# Meeting a Greasy Patch with Charged Edges: Substitutions on a Minibinder for FtsK

Some protein surfaces ask for one kind of chemistry. This one asks for several at once. Greasy side chains sit beside an acidic residue, basic residues lie close by, and a loop offers small side chains and exposed backbone. A binder has to cover the grease without stranding the polar groups around it.

The target was the DNA translocase FtsK from Sphingobium, possibly a single domain of it. FtsK proteins move DNA during bacterial cell division. Everything here, structures and binding effects alike, was computed; nothing was measured at the bench.

Target sequence: MYEGHDGRPEPSRPAPAPTADDAERFTAALSLVVDHQNASTSWLQRQMRIGYNSAQRLIEELERKGVVGPPNHIGKRDVLISAGGQPAIAIATA

The binder was a minibinder of 83 residues.

Starting design: SPRRKIRIAIRIKSLIREIFRAVAEIIRGGGPNAATARIIRRIAARLRNRFYDILDAPPPSEEDLEELLEELERLLRFVRRLA

Backbone model:
Amino acid sequence: MYEGHDGRPEPSRPAPAPTADDAERFTAALSLVVDHQNASTSWLQRQMRIGYNSAQRLIEELERKGVVGPPNHIGKRDVLISAGGQPAIAIATA
Amino acid sequence: SPRRKIRIAIRIKSLIREIFRAVAEIIRGGGPNAATARIIRRIAARLRNRFYDILDAPPPSEEDLEELLEELERLLRFVRRLA
């Protein structure tokens, strides 16, 4: 489905059709989240130098696609897709 | 439990093959998800390498195989949502 032409509203309404820039942002977010094993919205916002609402939308799309889990009782999200090798988080914090 | 390890390993091989096939189709199509599919291809290649590392352990860990199976199932579901 496209979005809601013939009556699909806003969630909506953000943007006209998704652009190549939208796909590039999603790809960058996916790579950052998986390689660093970090699903924090504020962290992603800083890595990508984007607005908080933009980062939140990317995190929610990653959730819809099964890359990250829903927020738990303290607001943290698991990353459900591993990097496949040494965890980037462990390297970065060591 | 040796039989279960073999069954899990066969399933892992099947999932890896299916992920690479699905990714190749998305990339060949050239649409907006091709770049994401290339990222998934790199992740899948790393998971395949982990599979061989697990199999080289004396003996291979059933728990490690089960974890890898779950990761591959999640990755395949993600790939299918791109299609």

On the target, the helical part of the site held Phe26, Thr27, Leu30, Ser31, Val34, Asp35, Arg64 and Lys65. The loops added Gly66, Val67 and the stretch from Leu80 to Gly84.

The binder met this surface with its second and third helices. On helix 2, Ile39 and Ile43 covered greasy residues, while Arg46 formed a salt bridge with the target's Asp35. On helix 3, Phe78 lay against Phe26, Leu30, Lys65 and Val67. Each design below changed the best one so far, which I'll call the working design.

## Glu71Asn + Arg74Tyr

We begin with two substitutions on binder helix 3. Glu71 hydrogen-bonded to the target's Ser82. Arg74 lay against Leu80 and hydrogen-bonded to that residue's backbone.

Together, the substitutions were predicted to improve binding by a large margin, and the pair became the working design. Asn71 kept the hydrogen bond to Ser82 and also rested against it. Tyr74 touched Leu80 and Ile81 and hydrogen-bonded to the backbone of Gly66. A tyrosine offers both an aromatic ring and a polar hydroxyl, which probably suits this mixed surface. Still, the two changes arrived together, so neither can claim the gain.

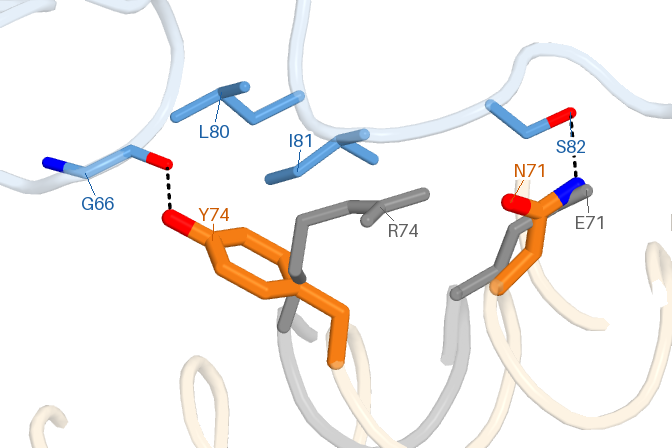
Close-up of Arg74Tyr + Glu71Asn, with the old side chains in gray, the new ones in orange, and the target's Gly66, Leu80, Ile81 and Ser82 in blue. Throughout, dashed lines are the polar contacts of just the one model drawn; only those that persist from model to model count as bonds in the text.

## Phe78Val

Next came Phe78, also on helix 3. In the working design its ring touched the target's Lys65, Val67 and Ile81. Valine is greasy too, but much smaller.

By the model, this design was far less likely to bind, and the working design stayed as it was. The model did not settle on a reliable placement for the variant, so there were no new contacts to read. Lost greasy bulk is a reasonable suspicion, though no more than that.

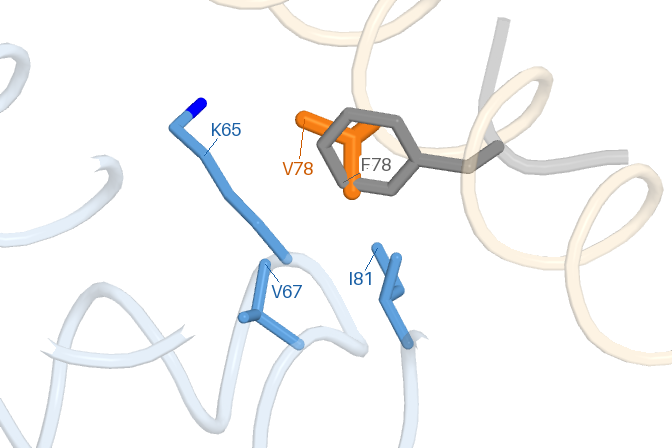
Close-up of Phe78Val, with the target's Lys65, Val67 and Ile81.

## Phe78Ala

The same phenylalanine, with the same neighbors on the target, was then cut back further, to alanine.

Binding was again predicted to be heavily impaired, and the substitution was dropped. Here too the predicted placement was too uncertain to interpret. Alanine has even less surface to offer a greasy patch than valine, which fits the result without proving the cause.

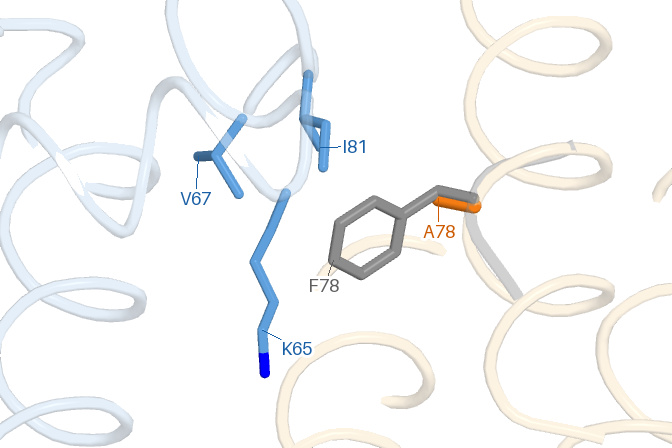
Close-up of Phe78Ala, the variant laid onto the earlier design's pose, with the target's Lys65, Val67 and Ile81.

## Leu82Phe

Now one turn further along helix 3, to Leu82. In the working design this leucine had no lasting contact with the target. The substitution put a phenylalanine there.

This design was predicted to improve binding, and it was carried forward. Phe82 now touched the target's Phe26 and Lys65. Nearby, the binder's Arg81 gained a hydrogen bond to the backbone of Arg64 and settled against Lys65. The larger aromatic side chain likely covered surface that leucine had left open.

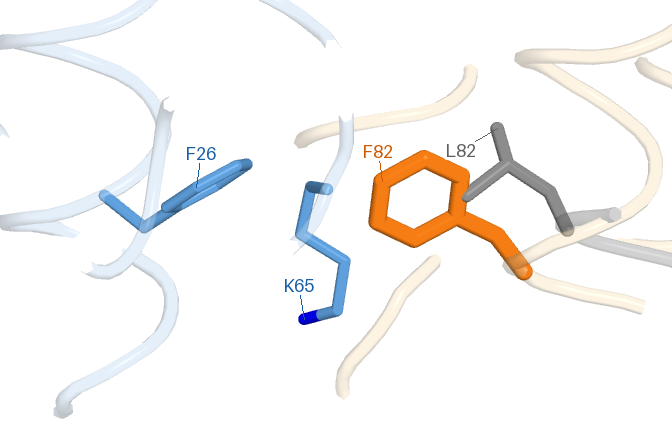
Close-up of Leu82Phe, with the target's Phe26 and Lys65.

## Phe78Val, Again

With Phe82 in place, valine returned at position 78. Phe78 was still touching the target's Lys65, Val67 and Ile81. Could the new neighbor make up for a smaller side chain?

The model said no: the design was much less likely to bind, and Phe78 stayed. This time there was a placement to examine, and in it Val78 touched only Ile81. Contact with Lys65 and Val67 had gone, as one might expect when a ring gives way to a short side chain.

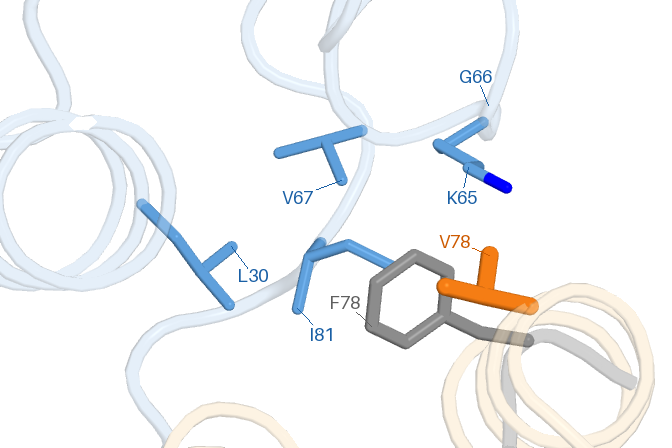
Close-up of Phe78Val in the design carrying Phe82, with the target's Leu30, Lys65, Gly66, Val67 and Ile81.

## Tyr74Ala

Back to Tyr74, one of the pair brought in at the beginning. It lay against the target's Leu80 and Ile81 and hydrogen-bonded to the backbone of Gly66. Alanine removes both the ring and the hydroxyl.

Binding was predicted to be greatly impaired, so the tyrosine was kept. Ala74 retained only a faint contact with Leu80 and Ile81, and the hydrogen bond to Gly66 disappeared. Arg81 on the binder also lost its hydrogen bond to the backbone of Lys65. The simplest inference is that alanine was too small and too plain to replace tyrosine here.

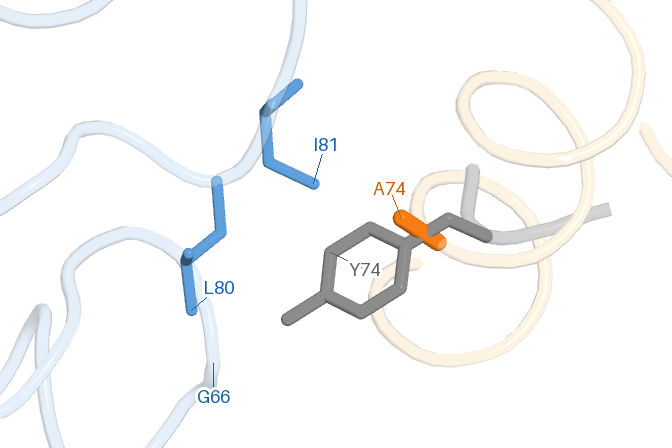
Close-up of Tyr74Ala, with the target's Gly66, Leu80 and Ile81.

## Asn71Leu

Its partner from that first pair was Asn71, which in the working design rested against the target's Ser82. Leucine is of similar size, but greasy where asparagine is polar.

The model rated this design far less likely to bind, and it went no further. Leu71 made only weak contact with Ser82 and Gly84. The whole binder also shifted on the target, and the binder's Leu47 lost its contact with Gly84. A greasy side chain may be a poor match for a serine, but the shift makes it hard to pin the loss on this one spot.

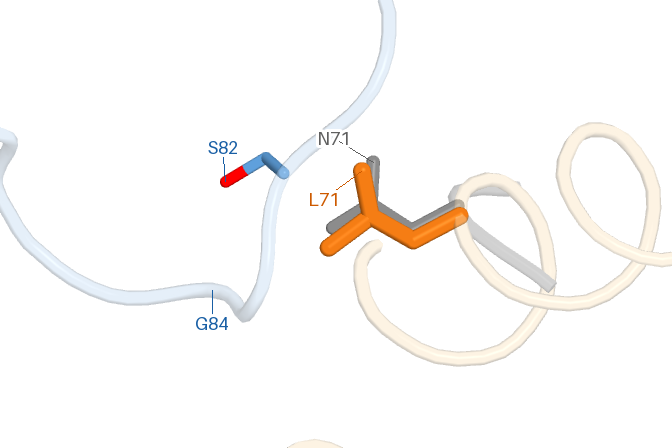
Close-up of Asn71Leu, with the target's Ser82 and Gly84.

## Tyr74Phe

Here is a finer question for position 74. Tyr74 still touched Leu80 and Ile81 and hydrogen-bonded to the Gly66 backbone. Phenylalanine keeps the ring and removes only the hydroxyl.

Even so, binding was predicted to be strongly impaired, and Tyr74 remained. The hydrogen bond to Gly66 was gone, Ile81 was no longer touched, and only a slight contact with Leu80 survived. Elsewhere, the binder's Thr36 gained a hydrogen bond to Thr27. The hydroxyl therefore seems to matter, since a ring alone did not hold the predicted position.

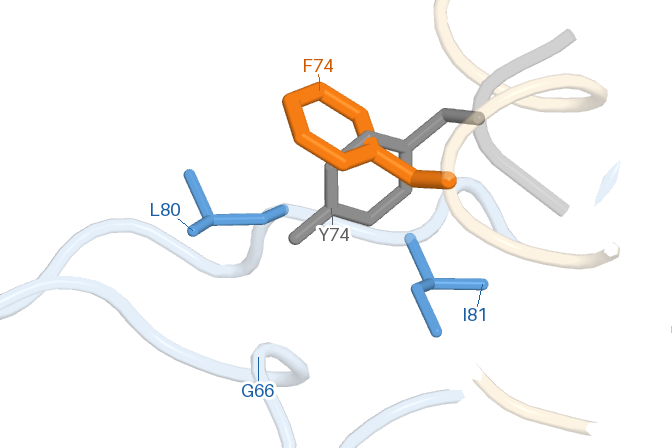
Close-up of Tyr74Phe, with the target's Gly66, Leu80 and Ile81.

## Arg81Asn

Arg81, on helix 3, lay against the target's Lys65 and hydrogen-bonded to the backbone of both Arg64 and Lys65. Asparagine is polar as well, but shorter and without the charge.

This was another design predicted to bind far less well, and the arginine stayed. Asn81 kept no lasting contact with the target. Its shorter reach may account for the missing contacts; whether their loss explains so large a drop is less certain.

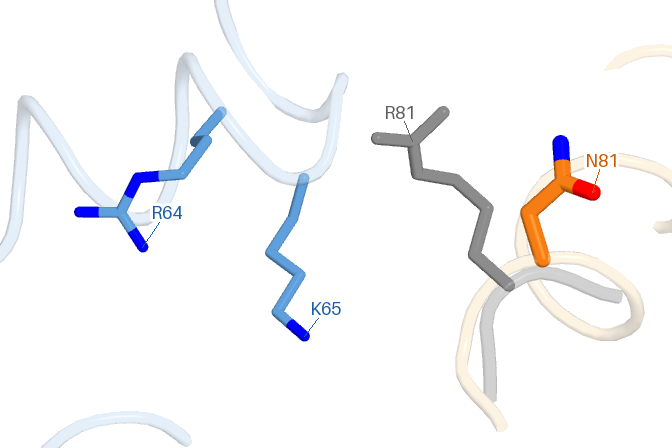
Close-up of Arg81Asn, with the target's Arg64 and Lys65.

## Arg42Thr

Over on helix 2, Arg42 formed a salt bridge with the target's Asp35 and a hydrogen bond to Ser31. Threonine can still hydrogen-bond, but it carries no charge.

The substitution was predicted to impair binding severely, and it was not kept. Thr42 held no lasting contact with the target. The likely reason is lost charge: an uncharged side chain cannot form a salt bridge with an aspartate.

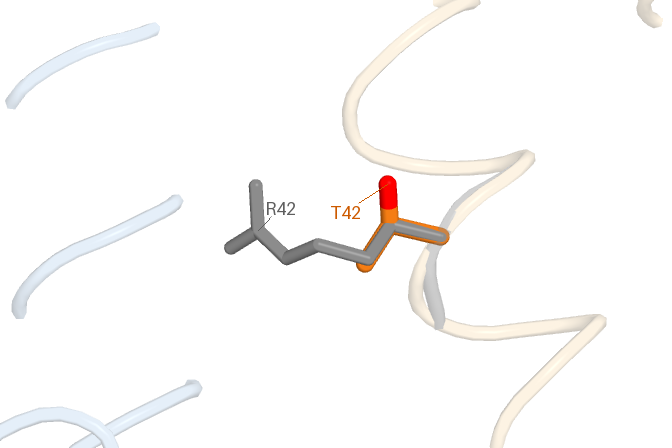
Close-up of Arg42Thr, the old binder laid onto the new pose, with no target residue close enough to be drawn.

## Leu47Tyr

A little further along helix 2, Leu47 rested against the target's Gly84, beside a loop with plenty of exposed backbone. Tyrosine took its place.

The design was more likely to bind, by the model, and became the working design. Tyr47 touched Ser82 and Gly84 and hydrogen-bonded to the backbone of Ser82. Its neighbor Arg46 gained a hydrogen bond to the backbone of Ala83, while the binder's Leu75 lost contact with Ile81. Tyrosine's mix of ring and hydroxyl probably served this loop better than a purely greasy side chain.

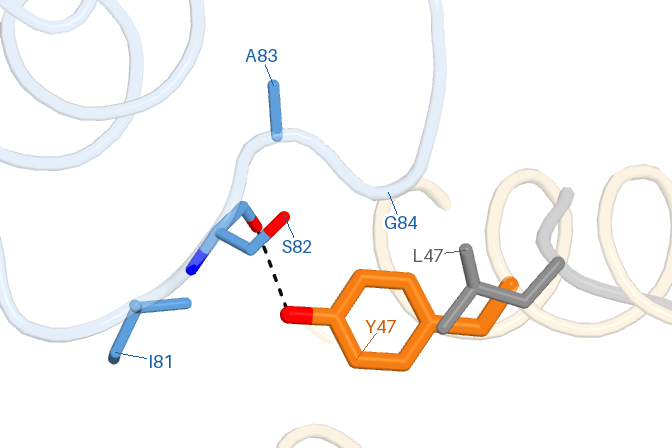
Close-up of Leu47Tyr, with the target's Ile81, Ser82, Ala83 and Gly84.

## Phe78Val, a Third Time

Valine came back once more at position 78, now with Tyr47 present. Phe78 was touching Leu30, Lys65, Val67 and Ile81 on the target.

Binding was predicted to be impaired, plainly but less drastically than before, so Phe78 stayed. Val78 reached Gly66 and Ile81. Around it, Thr36 touched Phe26, Tyr47 hydrogen-bonded to Ser82, and Leu75 regained Ile81. Those contacts may have softened the loss, but valine still covered less of the greasy patch.

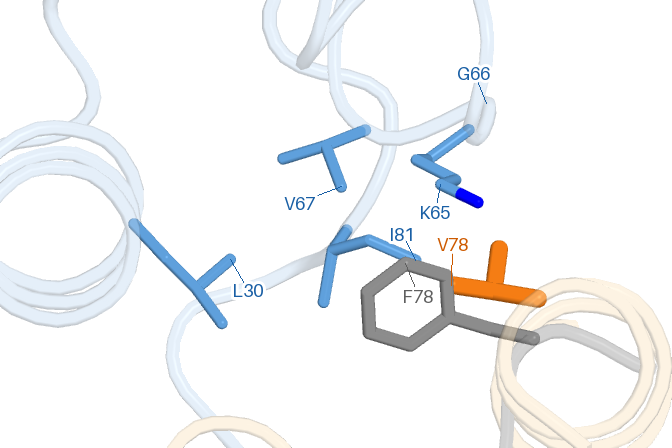
Close-up of Phe78Val in the design carrying Tyr47, with the target's Leu30, Lys65, Gly66, Val67 and Ile81.

## Phe78Asp + Phe82Leu

This design changed both phenylalanines on helix 3. Phe78 touched Leu30, Lys65, Val67 and Ile81; Phe82 touched Phe26 and Lys65. One became a charged aspartate, the other went back to leucine.

The pair was predicted to impair binding badly, and neither change was kept. No trustworthy placement emerged. A negative charge facing greasy residues is an unpromising match, but the leucine changed at the same time, so the blame cannot be divided.

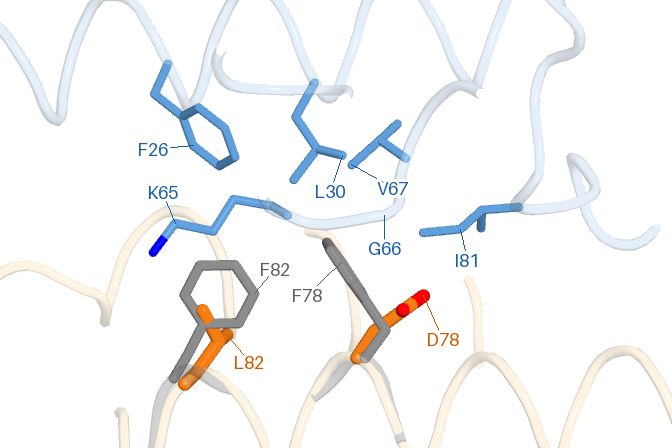
Close-up of Phe78Asp + Phe82Leu, the variant laid onto the earlier design's pose, with the target's Phe26, Leu30, Lys65, Gly66, Val67 and Ile81.

## Arg50Pro

Arg50 sits toward the far end of the contact area on helix 2, where it made only a glancing contact with the target's Gly84. Proline replaced it.

Despite that modest starting role, the design was far less likely to bind, by the model, and Arg50 was retained. The variant had no dependable placement, and the old contact does not explain the size of the drop. Proline tends to disrupt helices, so damage to the binder's own shape is a fair guess.

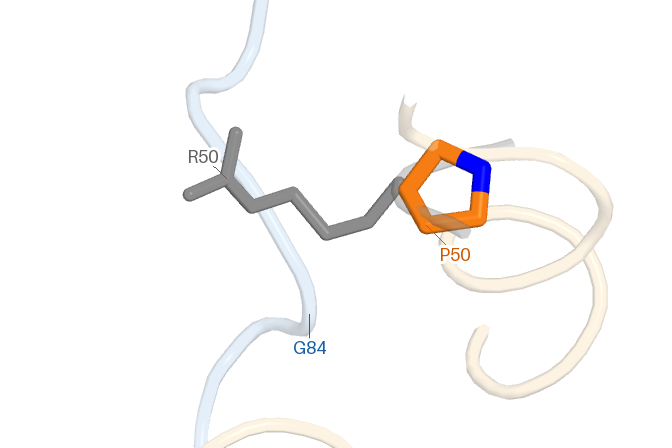
Close-up of Arg50Pro, the variant laid onto the earlier design's pose, with the target's Gly84.

## Ile39Val

Ile39, on helix 2, touched the target's Thr27, Leu30 and Ser31. Valine is just slightly smaller and equally greasy.

This small trim was predicted to improve binding, and it was carried forward. Val39 still touched Leu30 and Ser31 but let go of Thr27. The contacts alone do not explain the gain; perhaps the smaller side chain simply fits more comfortably.

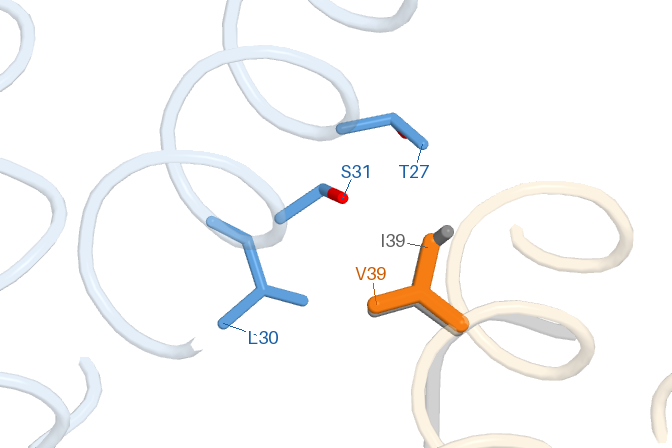
Close-up of Ile39Val, with the target's Thr27, Leu30 and Ser31.

## Arg81Ser

Finally, position 81 again. Arg81 lay against Lys65 and hydrogen-bonded to its backbone. Serine is small, polar and uncharged.

The model saw essentially no change in binding, and the working design kept its arginine. Ser81 made only the lightest contact with Lys65. Asparagine had also lost its hold here, yet with a far worse prediction in an earlier design. Lost contact at this position therefore cannot, by itself, explain both results.

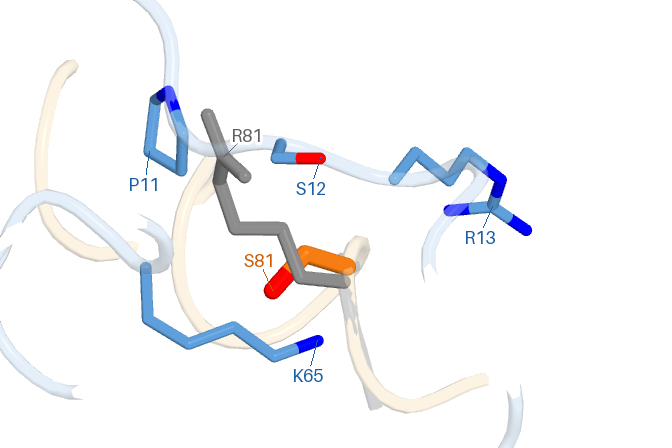
Close-up of Arg81Ser, the old binder laid onto the new pose, with the target's Pro11, Ser12, Arg13 and Lys65.

## The Design That Remained

The best design overall was the one completed by Ile39Val. It also carried Glu71Asn, Arg74Tyr, Leu82Phe and Leu47Tyr, and was predicted to bind far better than the starting design.

Final design: SPRRKIRIAIRIKSLIREIFRAVAEIIRGGGPNAATARVIRRIAARYRNRFYDILDAPPPSEEDLEELLENLEYLLRFVRRFA

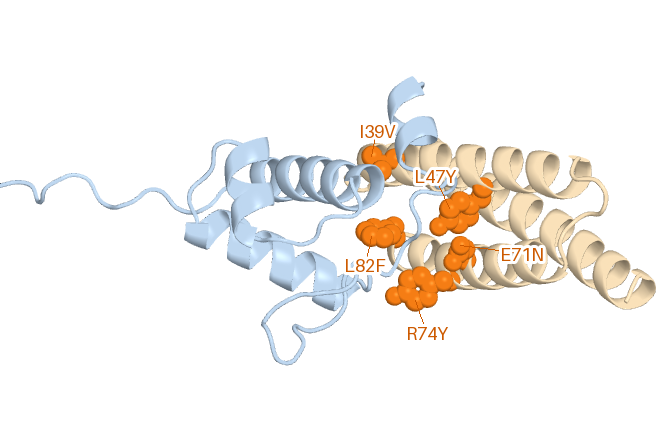
The whole final complex, with the target in pale blue, the binder in pale orange, and the side chains that differ from the start as orange spheres.

## What This Target Wants from a Binder

The predictions favor a large aromatic side chain at binder position 78, against Leu30, Lys65, Val67 and Ile81. Valine fell short in every setting, and alanine did too. Phenylalanine is also favored over leucine at 82, where it meets Phe26 and Lys65.

Near the loops, tyrosine is the favored choice at 74 and 47, pairing a ring with a hydroxyl that can reach the backbone. At 74, neither alanine nor phenylalanine was an adequate substitute. Asparagine looks suitable at 71 and leucine does not, though asparagine arrived alongside Tyr74 and its own share of the gain is unknown.

On helix 2, position 42 calls for a positive charge to meet Asp35; Arg46 makes a similar salt bridge but was never varied. A compact greasy residue, valine, is favored at 39. Position 81 remains open: arginine makes good contacts, asparagine looked harmful, and serine looked neutral in a later design.

What should be avoided? The predictions argue against shrinking the aromatic residue at 78, removing the hydroxyl at 74, losing the charge at 42, and placing proline at 50 within the helix. Aspartate at 78 is a doubtful choice too, though it was only seen together with a second change.